Side-chain substitutions in a nanobody directed at a Rhodospirillales cell wall hydrolase

The site considered here on a cell wall hydrolase from Rhodospirillales poses a mixed chemical problem. Its largely helical surface places arginines beside nonpolar side chains, with a glutamate on a neighbouring loop, so a binder has to accommodate both signs of charge while covering hydrophobic ground.

Target sequence: MSTPILATAADLDIMARTLWAEARGEGIPGMMAVAHVICERRRRRRWYGKSVPGFDDHTIAAVCRKEWQFSCWNAGDPNLPKLLAVDLSDRHFRRAMLVACAVVNGEAGYGDITQGSDHYYAMNTPIPKWARGRQHVVAIGRHLFFNDIP

Starting nanobody sequence: QVQLQESGGGLVQAGSSLRLACAATGSIASMNFLGWYRQAPGKQRGMVAIIDSDDDTLYADSVKGRFTISRDNAKNTVYLQMNSLKPEDTATYYCHALRFTERGGTFSFTTYWGQGTQVTVSS

A model of the two together, with the target as the first chain:
């Protein structure tokens, strides 16, 4: 990926919190993979970042906060209070900020390792309806990545 | 403007050691992340080692126990000590720096790359 993505400081903050909550145990490659799914969804535009209350359409923040798309933002999710409280004193949050900044800026070494995926799920969760009968394109950490999901 | 310049690369035999240095024209003490990345021909650039402002380090699995990242803020220099080198370590090695600032709950950032130094490990 060589084209920079326009992002505000709020986009980077919300993205980093999403990476932290979704992938802090997966290391840099896991966080990179989730970041690229977010960026791919933003790039494709579709419904992924549309009509999200409080956010302009098709922003990184809107993609991350789209209802039911990243479970860490769901009311009642055990990670929600944690992701709201985390700050730069947490080493995994610092790594999440590094990944968010580097991916959004198109930095070399932070390229798309998901083969253009726009969906993923954690191996230890029930198979989502959208994934049934489909092949993942790559596994990274404990996540299975999928391209071209309608 | 901060500029980064790598040095210390070269051709060595497998099992040898090398020490890479990355000199900065500005203060590295203000950088939130400093790191070494490498790219072999036909491969994507990948993280080798990073060190943050609290000296917390992270290494690629392929180099753990063999490579050590360190920094000297007084000399504005980041180092990569590479021990027990293997032919698979052959690559161009790049220095990277990132600074970000939090203000009122929002962030901004700047990144810098060096030009790279070649490391070639023969069997």
């Amino acid at each position: 990926m060589s084209t920079p993505i326009l992002a505000t400081a709020a986009d980077l903050d919300i993205m980093a919190r999403t990476l932290w909550a979704e992938a802090r145990g997966e290391g840099i490659p896991g966080m990179m993979a989730v970041a690229h799914v977010i960026c791919e969804r933003r790039r494709r535009r579709r419904w992924y970042g549309k009509s999200v209350p409080g956010f302009d359409d098709h922003t990184i923040a809107a993609v991350c906060r789209k209802e039911w798309q990243f479970s860490c933002w769901n009311a009642g999710d055990p990670n929600l209070p944690k992701l709201l409280a985390v700050d730069l004193s947490d080493r995994h949050f610092r790594r999440a900020m590094l990944v968010a900044c580097a991916v959004v800026n198109g930095e070399a070494g932070y390229g798309d390792i998901t083969q253009g995926s726009d969906h993923y799920y954690a191996m230890n969760t029930p198979i989502p309806k959208w994934a049934r009968g489909r092949q993942h394109v790559v596994a990274i950490g404990r996540h299975l990545f999928f391209n071209d999901i309608p | 403007q901060v500029q980064l310049q790598e040095s210390g690369g070269g051709l060595v035999q497998a099992g040898s050691s090398l020490r890479l240095a990355c000199a900065a024209t500005g203060s590295i003490a203000s950088m939130n992340f400093l790191g070494w990345y490498r790219q072999a021909p036909g491969k994507q650039r990948g993280m080798v080692a990073i060190i943050d402002s609290d000296d917390d380090t992270l290494y690629a699995d392929s180099v753990k126990g063999r490579f050590t990242i360190s920094r000297d803020n007084a000399k504005n220099t980041v180092y990569l000590q590479m021990n027990s080198l293997k032919p698979e370590d052959t690559a161009t090695y790049y220095c990277h720096a990132l600074r970000f600032t939090e203000r009122g709950g929002t962030f901004s950032f700047t990144t810098y790359w060096g030009q790279g130094t070649q490391v070639t490990v023969s069997s």

All structures and binding outcomes here are computed, and none was measured in an experiment. Residues are numbered sequentially along each chain, without an antibody numbering scheme. Each variant is made from the running best binder, initially the starting nanobody.

The first variant combines Phe33→Tyr in CDR1 with Ile50→Val in CDR2. Phe33 rests against target Arg94, Arg95 and Leu98, while Ile50 only grazes that leucine. Predicted binding weakens relative to the running best. Tyr33 keeps the packing and adds a hydrogen bond to the backbone of target Arg95, whereas Val50 has no lasting contact. Shortening residue 50 may loosen the fit, but the contacts do not clearly explain the loss.

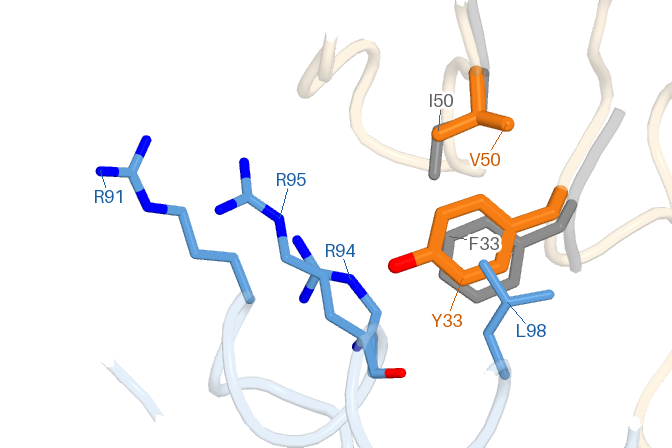
Phe33→Tyr and Ile50→Val beside target Arg94, Arg95 and Leu98, with old side chains gray, new ones orange and target residues blue. In every panel, a dashed line is a polar contact in that particular model; the text follows the consensus of the predictions, so the two can differ.

The next variant pairs Leu58→Glu in CDR2 with Phe109→Lys in CDR3. Leu58 touches target Ile28 and Arg95, and Phe109 covers target Leu12, Cys101 and Asn105. This binder is predicted to perform about like the running best and is not kept. Glu58 forms a salt bridge with target Arg95, and Lys109 with target Glu107. However, packing shrinks, and binder Asp56 and Thr111 lose their respective bonds to those same residues, so gains and losses plausibly cancel.

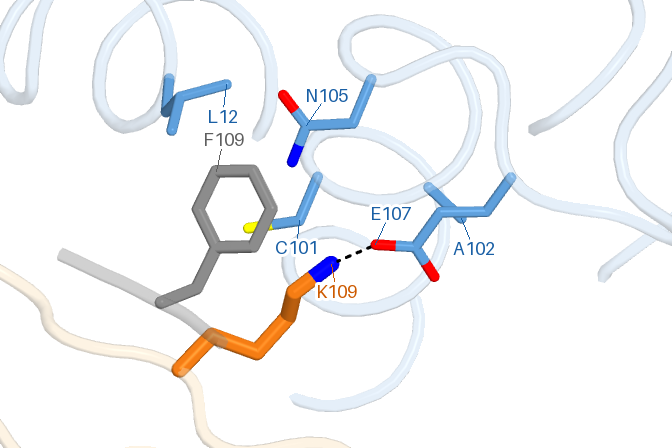
Phe109→Lys among target Leu12, Cys101, Asn105 and Glu107.

Ile50→Asn and Phe107→Arg alter the light contact with target Leu98 and a CDR3 ring lying against target Asp13, Leu88 and Met97. The computed comparison gives a large advantage to the running best. No reliable bound structure emerges. Placing polar groups against nonpolar surface is a likely cost, though the two substitutions cannot be separated.

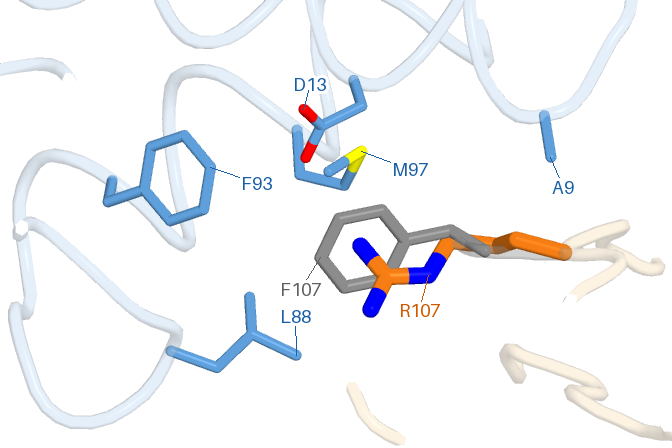
Phe107→Arg near target Asp13, Leu88 and Met97.

Asp54→Leu and Asp56→Asn both fall in CDR2, where Asp54 forms a salt bridge with target Arg94 and Asp56 with target Arg91 and Arg95. The nanobody is now expected to bind far less readily. Its position on the target becomes uncertain, probably because neither neutral replacement can offset the charge of the arginine cluster.

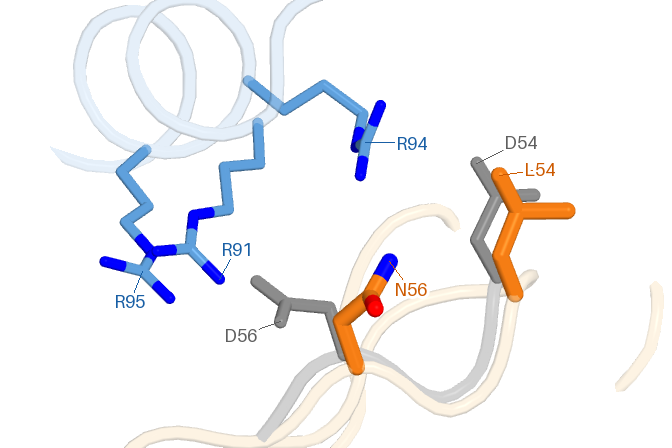
Asp54→Leu and Asp56→Asn overlaid on the earlier design's pose, with target Arg91, Arg94 and Arg95.

Phe33→Tyr is next combined with Phe100→Tyr in CDR3. Phe33 contacts target Arg94, Arg95 and Leu98, and Phe100 contacts target Leu88 and Met97. Predicted binding improves, and both substitutions pass into the new running best. Tyr33 hydrogen-bonds to the backbone of target Arg95, and Tyr100 stays against target Met97. New hydrogen bonds join the binder's Thr57 backbone to target Arg95 and binder His96 to target Glu107, while binder Glu102 reaches target Ala9. Tyrosine preserves the ring and adds a hydroxyl, which may let the loops settle differently, but the credit belongs to the pair.

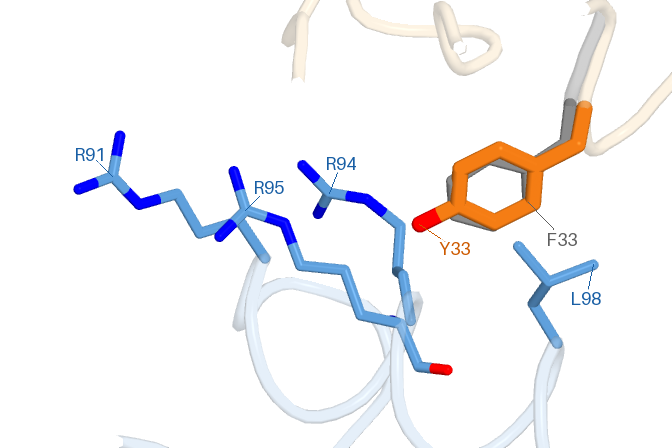
Phe33→Tyr beside target Arg91, Arg94, Arg95 and Leu98.

On this background, Asn32→Asp accompanies Tyr33→Phe in CDR1. Asn32 has no persistent partner, while Tyr33 has its backbone hydrogen bond and lies against target Arg94 and Leu98. This binder is predicted to fall far short of the running best. Phe33 keeps the packing without the hydrogen bond, and Asp32 finds no steady partner. The nanobody shifts, losing its links from Asp56 to target Arg91, His96 to target Glu107 and Glu102 to target Ala9. The cost may therefore lie in a disturbance of the wider interface.

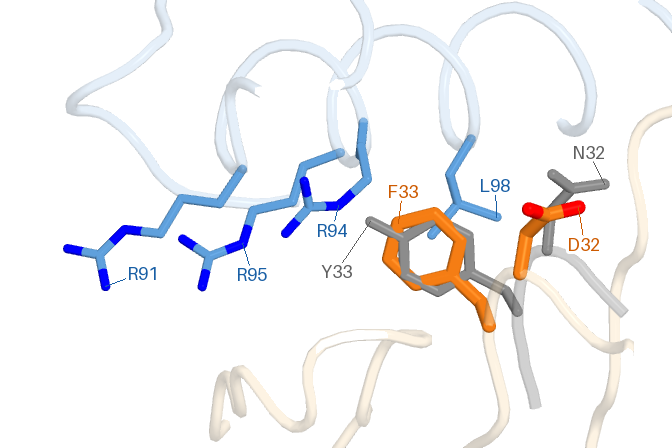
Asn32→Asp and Tyr33→Phe with target Arg91, Arg94, Arg95 and Leu98.

Tyr100→Phe and Phe107→Leu change two CDR3 rings. In the running best, Tyr100 touches target Met97, and Phe107 touches target Ala9, Leu12 and Cys101. The predicted advantage goes to the running best by a wide margin. Phe100 contacts target Met97 and Cys101, while Leu107 contacts target Ala9 and Met97 but leaves Leu12 and Cys101. Leucine may cover this patch less well than a broad ring, although the missing hydroxyl at position 100 could also matter.

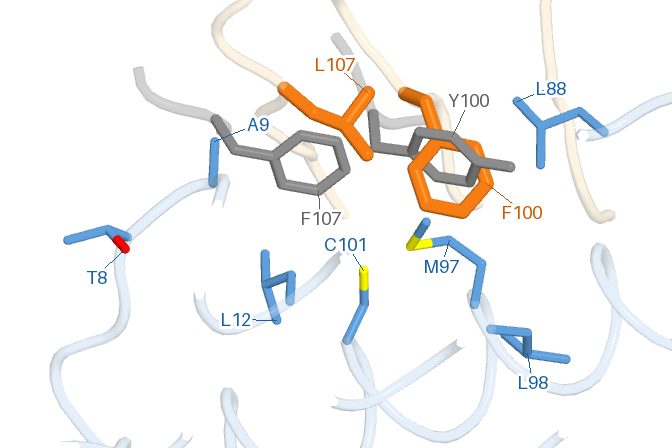
Tyr100→Phe and Phe107→Leu near target Ala9, Leu12, Met97 and Cys101.

Also in CDR3, Leu98→Thr is paired with Phe109→Ile. Binder Leu98 brushes the target's own Leu98, and Phe109 sits against target Ile5, Cys101 and Asn105. The nanobody is now predicted to bind much less readily and cannot be placed with confidence. Both replacements are smaller and branch close to the backbone, which could reduce their reach or alter the loop's shape.

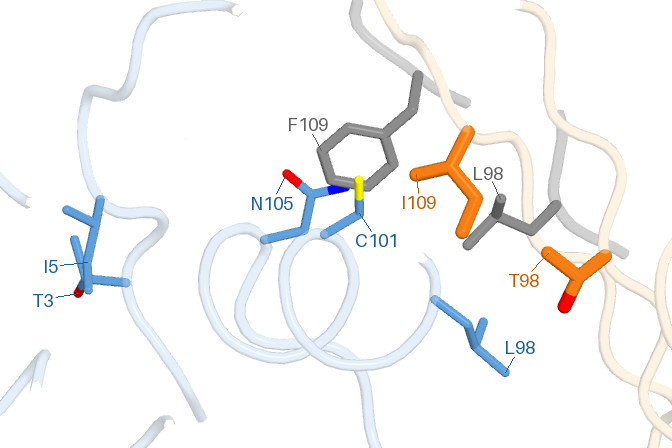
Binder Leu98→Thr and Phe109→Ile with target Ile5, Leu98, Cys101 and Asn105.

Glu102→Lys and Phe107→Leu affect CDR3 residues that both touch target Ala9, with Phe107 also meeting target Leu12 and Cys101. Computed binding weakens sharply relative to the running best. The nanobody moves, neither new side chain holds a contact, and binder His96 loses its hydrogen bond to target Glu107. Lost aromatic packing is a plausible cause, but the charge reversal may contribute.

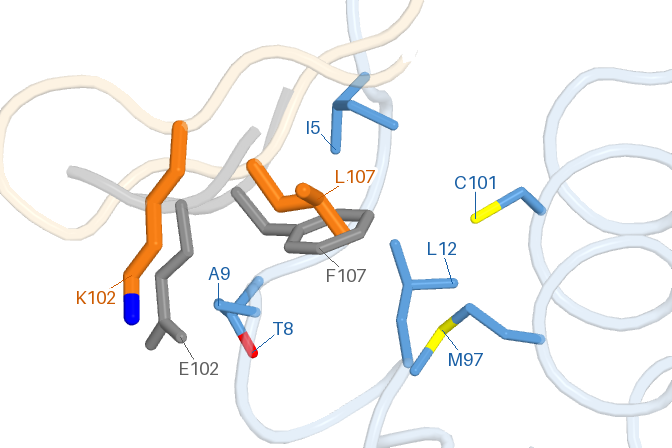
Glu102→Lys and Phe107→Leu with target Ala9, Leu12, Met97 and Cys101.

Phe107→Leu is then joined to Phe109→Lys. Between them, the two rings cover target Ile5, Ala9, Leu12, Cys101 and Asn105. The binder bearing this pair is expected to underperform the running best greatly. There is no dependable pose to inspect, but removing both rings presumably strips much of the nonpolar contact from CDR3.

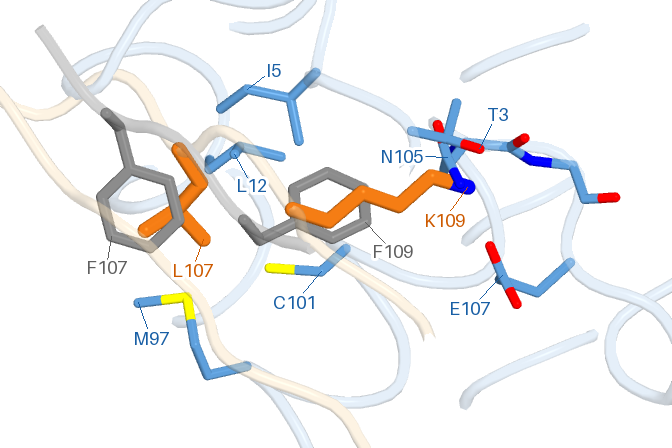
Phe107→Leu and Phe109→Lys superimposed on the earlier design's pose, with target Ile5, Leu12, Cys101 and Asn105.

His96→Tyr and Thr110→Ser lie toward opposite ends of CDR3. His96 hydrogen-bonds to target Glu107, and Thr110 touches target Ser2. The prediction gives the running best a large advantage and leaves the variant's placement unresolved. Tyrosine may be too long to reproduce the histidine's bond, and serine lacks a methyl group that could aid packing.

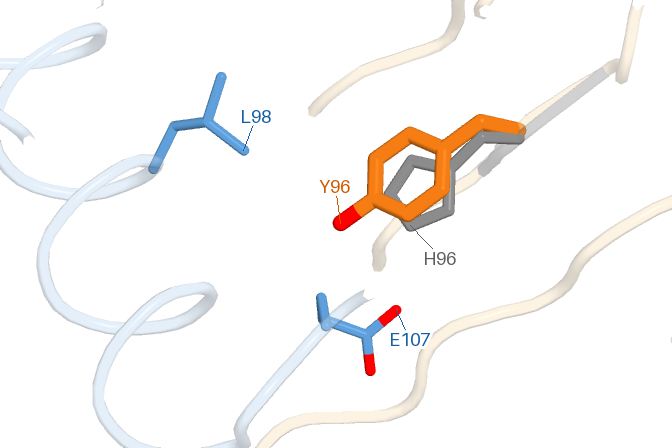
His96→Tyr overlaid on the earlier design's pose, with target Leu98 and Glu107.

Tyr33→Glu and His96→Lys replace the hydrogen-bonding partners of the target's Arg95 backbone and Glu107, respectively. Tyr33 also rests on target Arg94 and Leu98. The nanobody is now computed to bind far less readily, with no well-defined complex. Although each new charge looks complementary to a nearby target residue, the attraction may not repay the lost ring packing and the cost of drawing charged groups out of water.

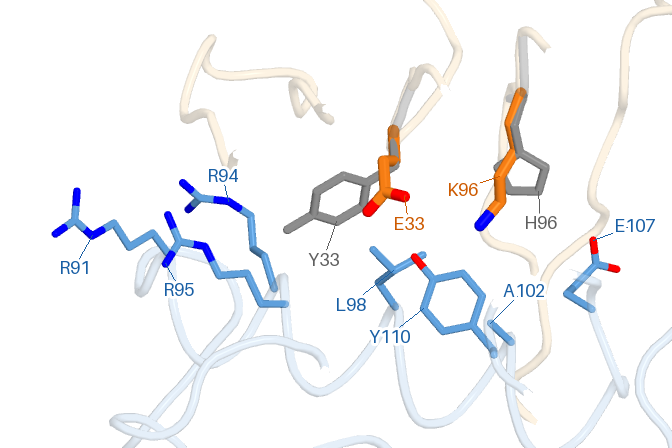
Tyr33→Glu and His96→Lys placed on the earlier design's pose, with target Arg94, Arg95, Leu98 and Glu107.

Tyr33→Phe is next paired with Glu102→Tyr. Tyr33 contacts target Arg94, Leu98 and the Arg95 backbone, while Glu102 touches target Ala9. Predicted binding improves, and this variant becomes the running best. Phe33 retains the packing but not the hydrogen bond, Tyr102 makes no sustained contact, and binder framework Arg45 gains a contact with target Gly109. These contacts do not readily explain the gain, though they suggest that the hydroxyl at position 33 is dispensable in this setting.

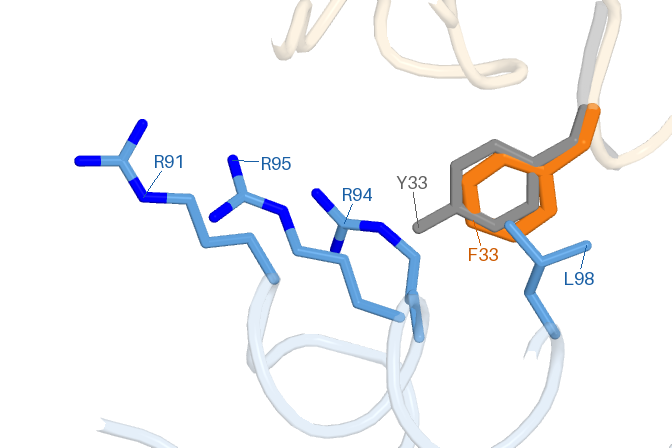
Tyr33→Phe beside target Arg91, Arg94, Arg95 and Leu98.

Thr57→Ala in CDR2 is combined with Phe109→Lys. Thr57 lightly touches target Arg95, and Phe109 lies against target Leu12, Cys101 and Asn105. This binder is predicted to perform far below the running best, and its pose is unreliable. Loss of the ring may contribute, but Lys109 is tolerated alongside Glu58 in the starting background, so its effect probably depends on the surrounding sequence.

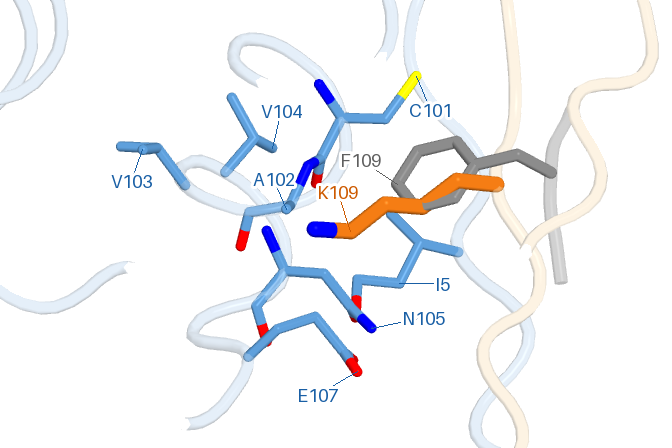
Phe109→Lys overlaid on the earlier design's pose, with target Cys101, Asn105 and Glu107.

Asp52→Leu in CDR2 accompanies Tyr100→Phe. Asp52 forms a salt bridge with target Arg94, and Tyr100 rests on target Met97 and Cys101. The computed advantage lies heavily with the running best, and no trustworthy complex is obtained. Removing a carboxylate from the arginine cluster is a likely cost, though it cannot be separated from the loss of the tyrosine hydroxyl.

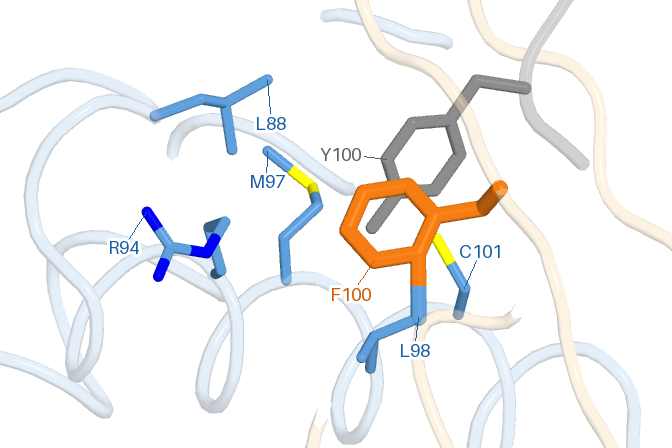
Tyr100→Phe near target Arg94, Met97 and Cys101.

The best design overall is the variant made by Tyr33→Phe and Glu102→Tyr. Because position 33 returns to its original residue, it differs from the start only by Phe100→Tyr and Glu102→Tyr. It is predicted to bind far better than the starting nanobody, and its interface is modelled with confidence.

Final nanobody sequence: QVQLQESGGGLVQAGSSLRLACAATGSIASMNFLGWYRQAPGKQRGMVAIIDSDDDTLYADSVKGRFTISRDNAKNTVYLQMNSLKPEDTATYYCHALRYTYRGGTFSFTTYWGQGTQVTVSS

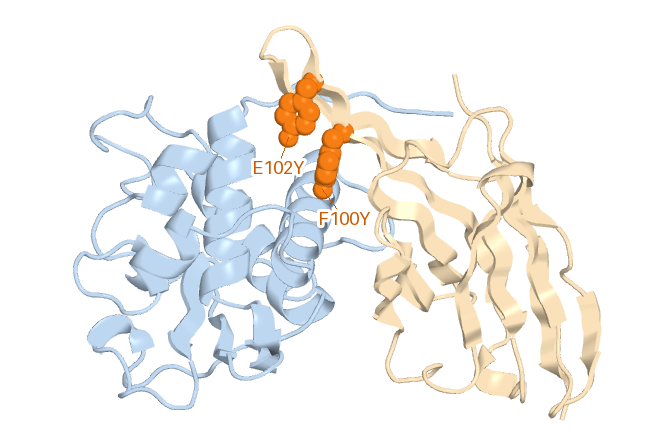
The whole final complex, with the target pale blue, the binder pale orange and side chains that differ from the start as orange spheres.

The predictions favor a binder with an acidic CDR2 and aromatic side chains over the target's nonpolar surface. Binder Asp52 and Asp54 pair with target Arg94, and Asp56 with target Arg91 and Arg95. Position 33 suits a ring, either Phe or Tyr depending on context, against target Arg94 and Leu98. In CDR3, Tyr100 covers target Met97 and Cys101, Phe107 meets target Leu12, and Phe109 spans target Leu12, Cys101 and Asn105. Binder Tyr102 belongs to the favored combination without an evident contact role.

Binder His96, Thr111 and Trp113 supply hydrogen bonds to target Glu107. Binder Met47 and Leu58 cover target Ile28, Tyr37 engages target Tyr110, and Arg45 lies against target Ala108 and Gly109. Of these binder positions, only 58 and 96 are varied here.

The predictions generally disfavor neutralizing the CDR2 aspartates, replacing binder His96 with tyrosine or lysine, and exchanging interface rings for aliphatic or charged side chains, even where an opposite charge lies nearby. Because every variant carries two substitutions, these preferences are inferred from combinations and remain uncertain for any single position.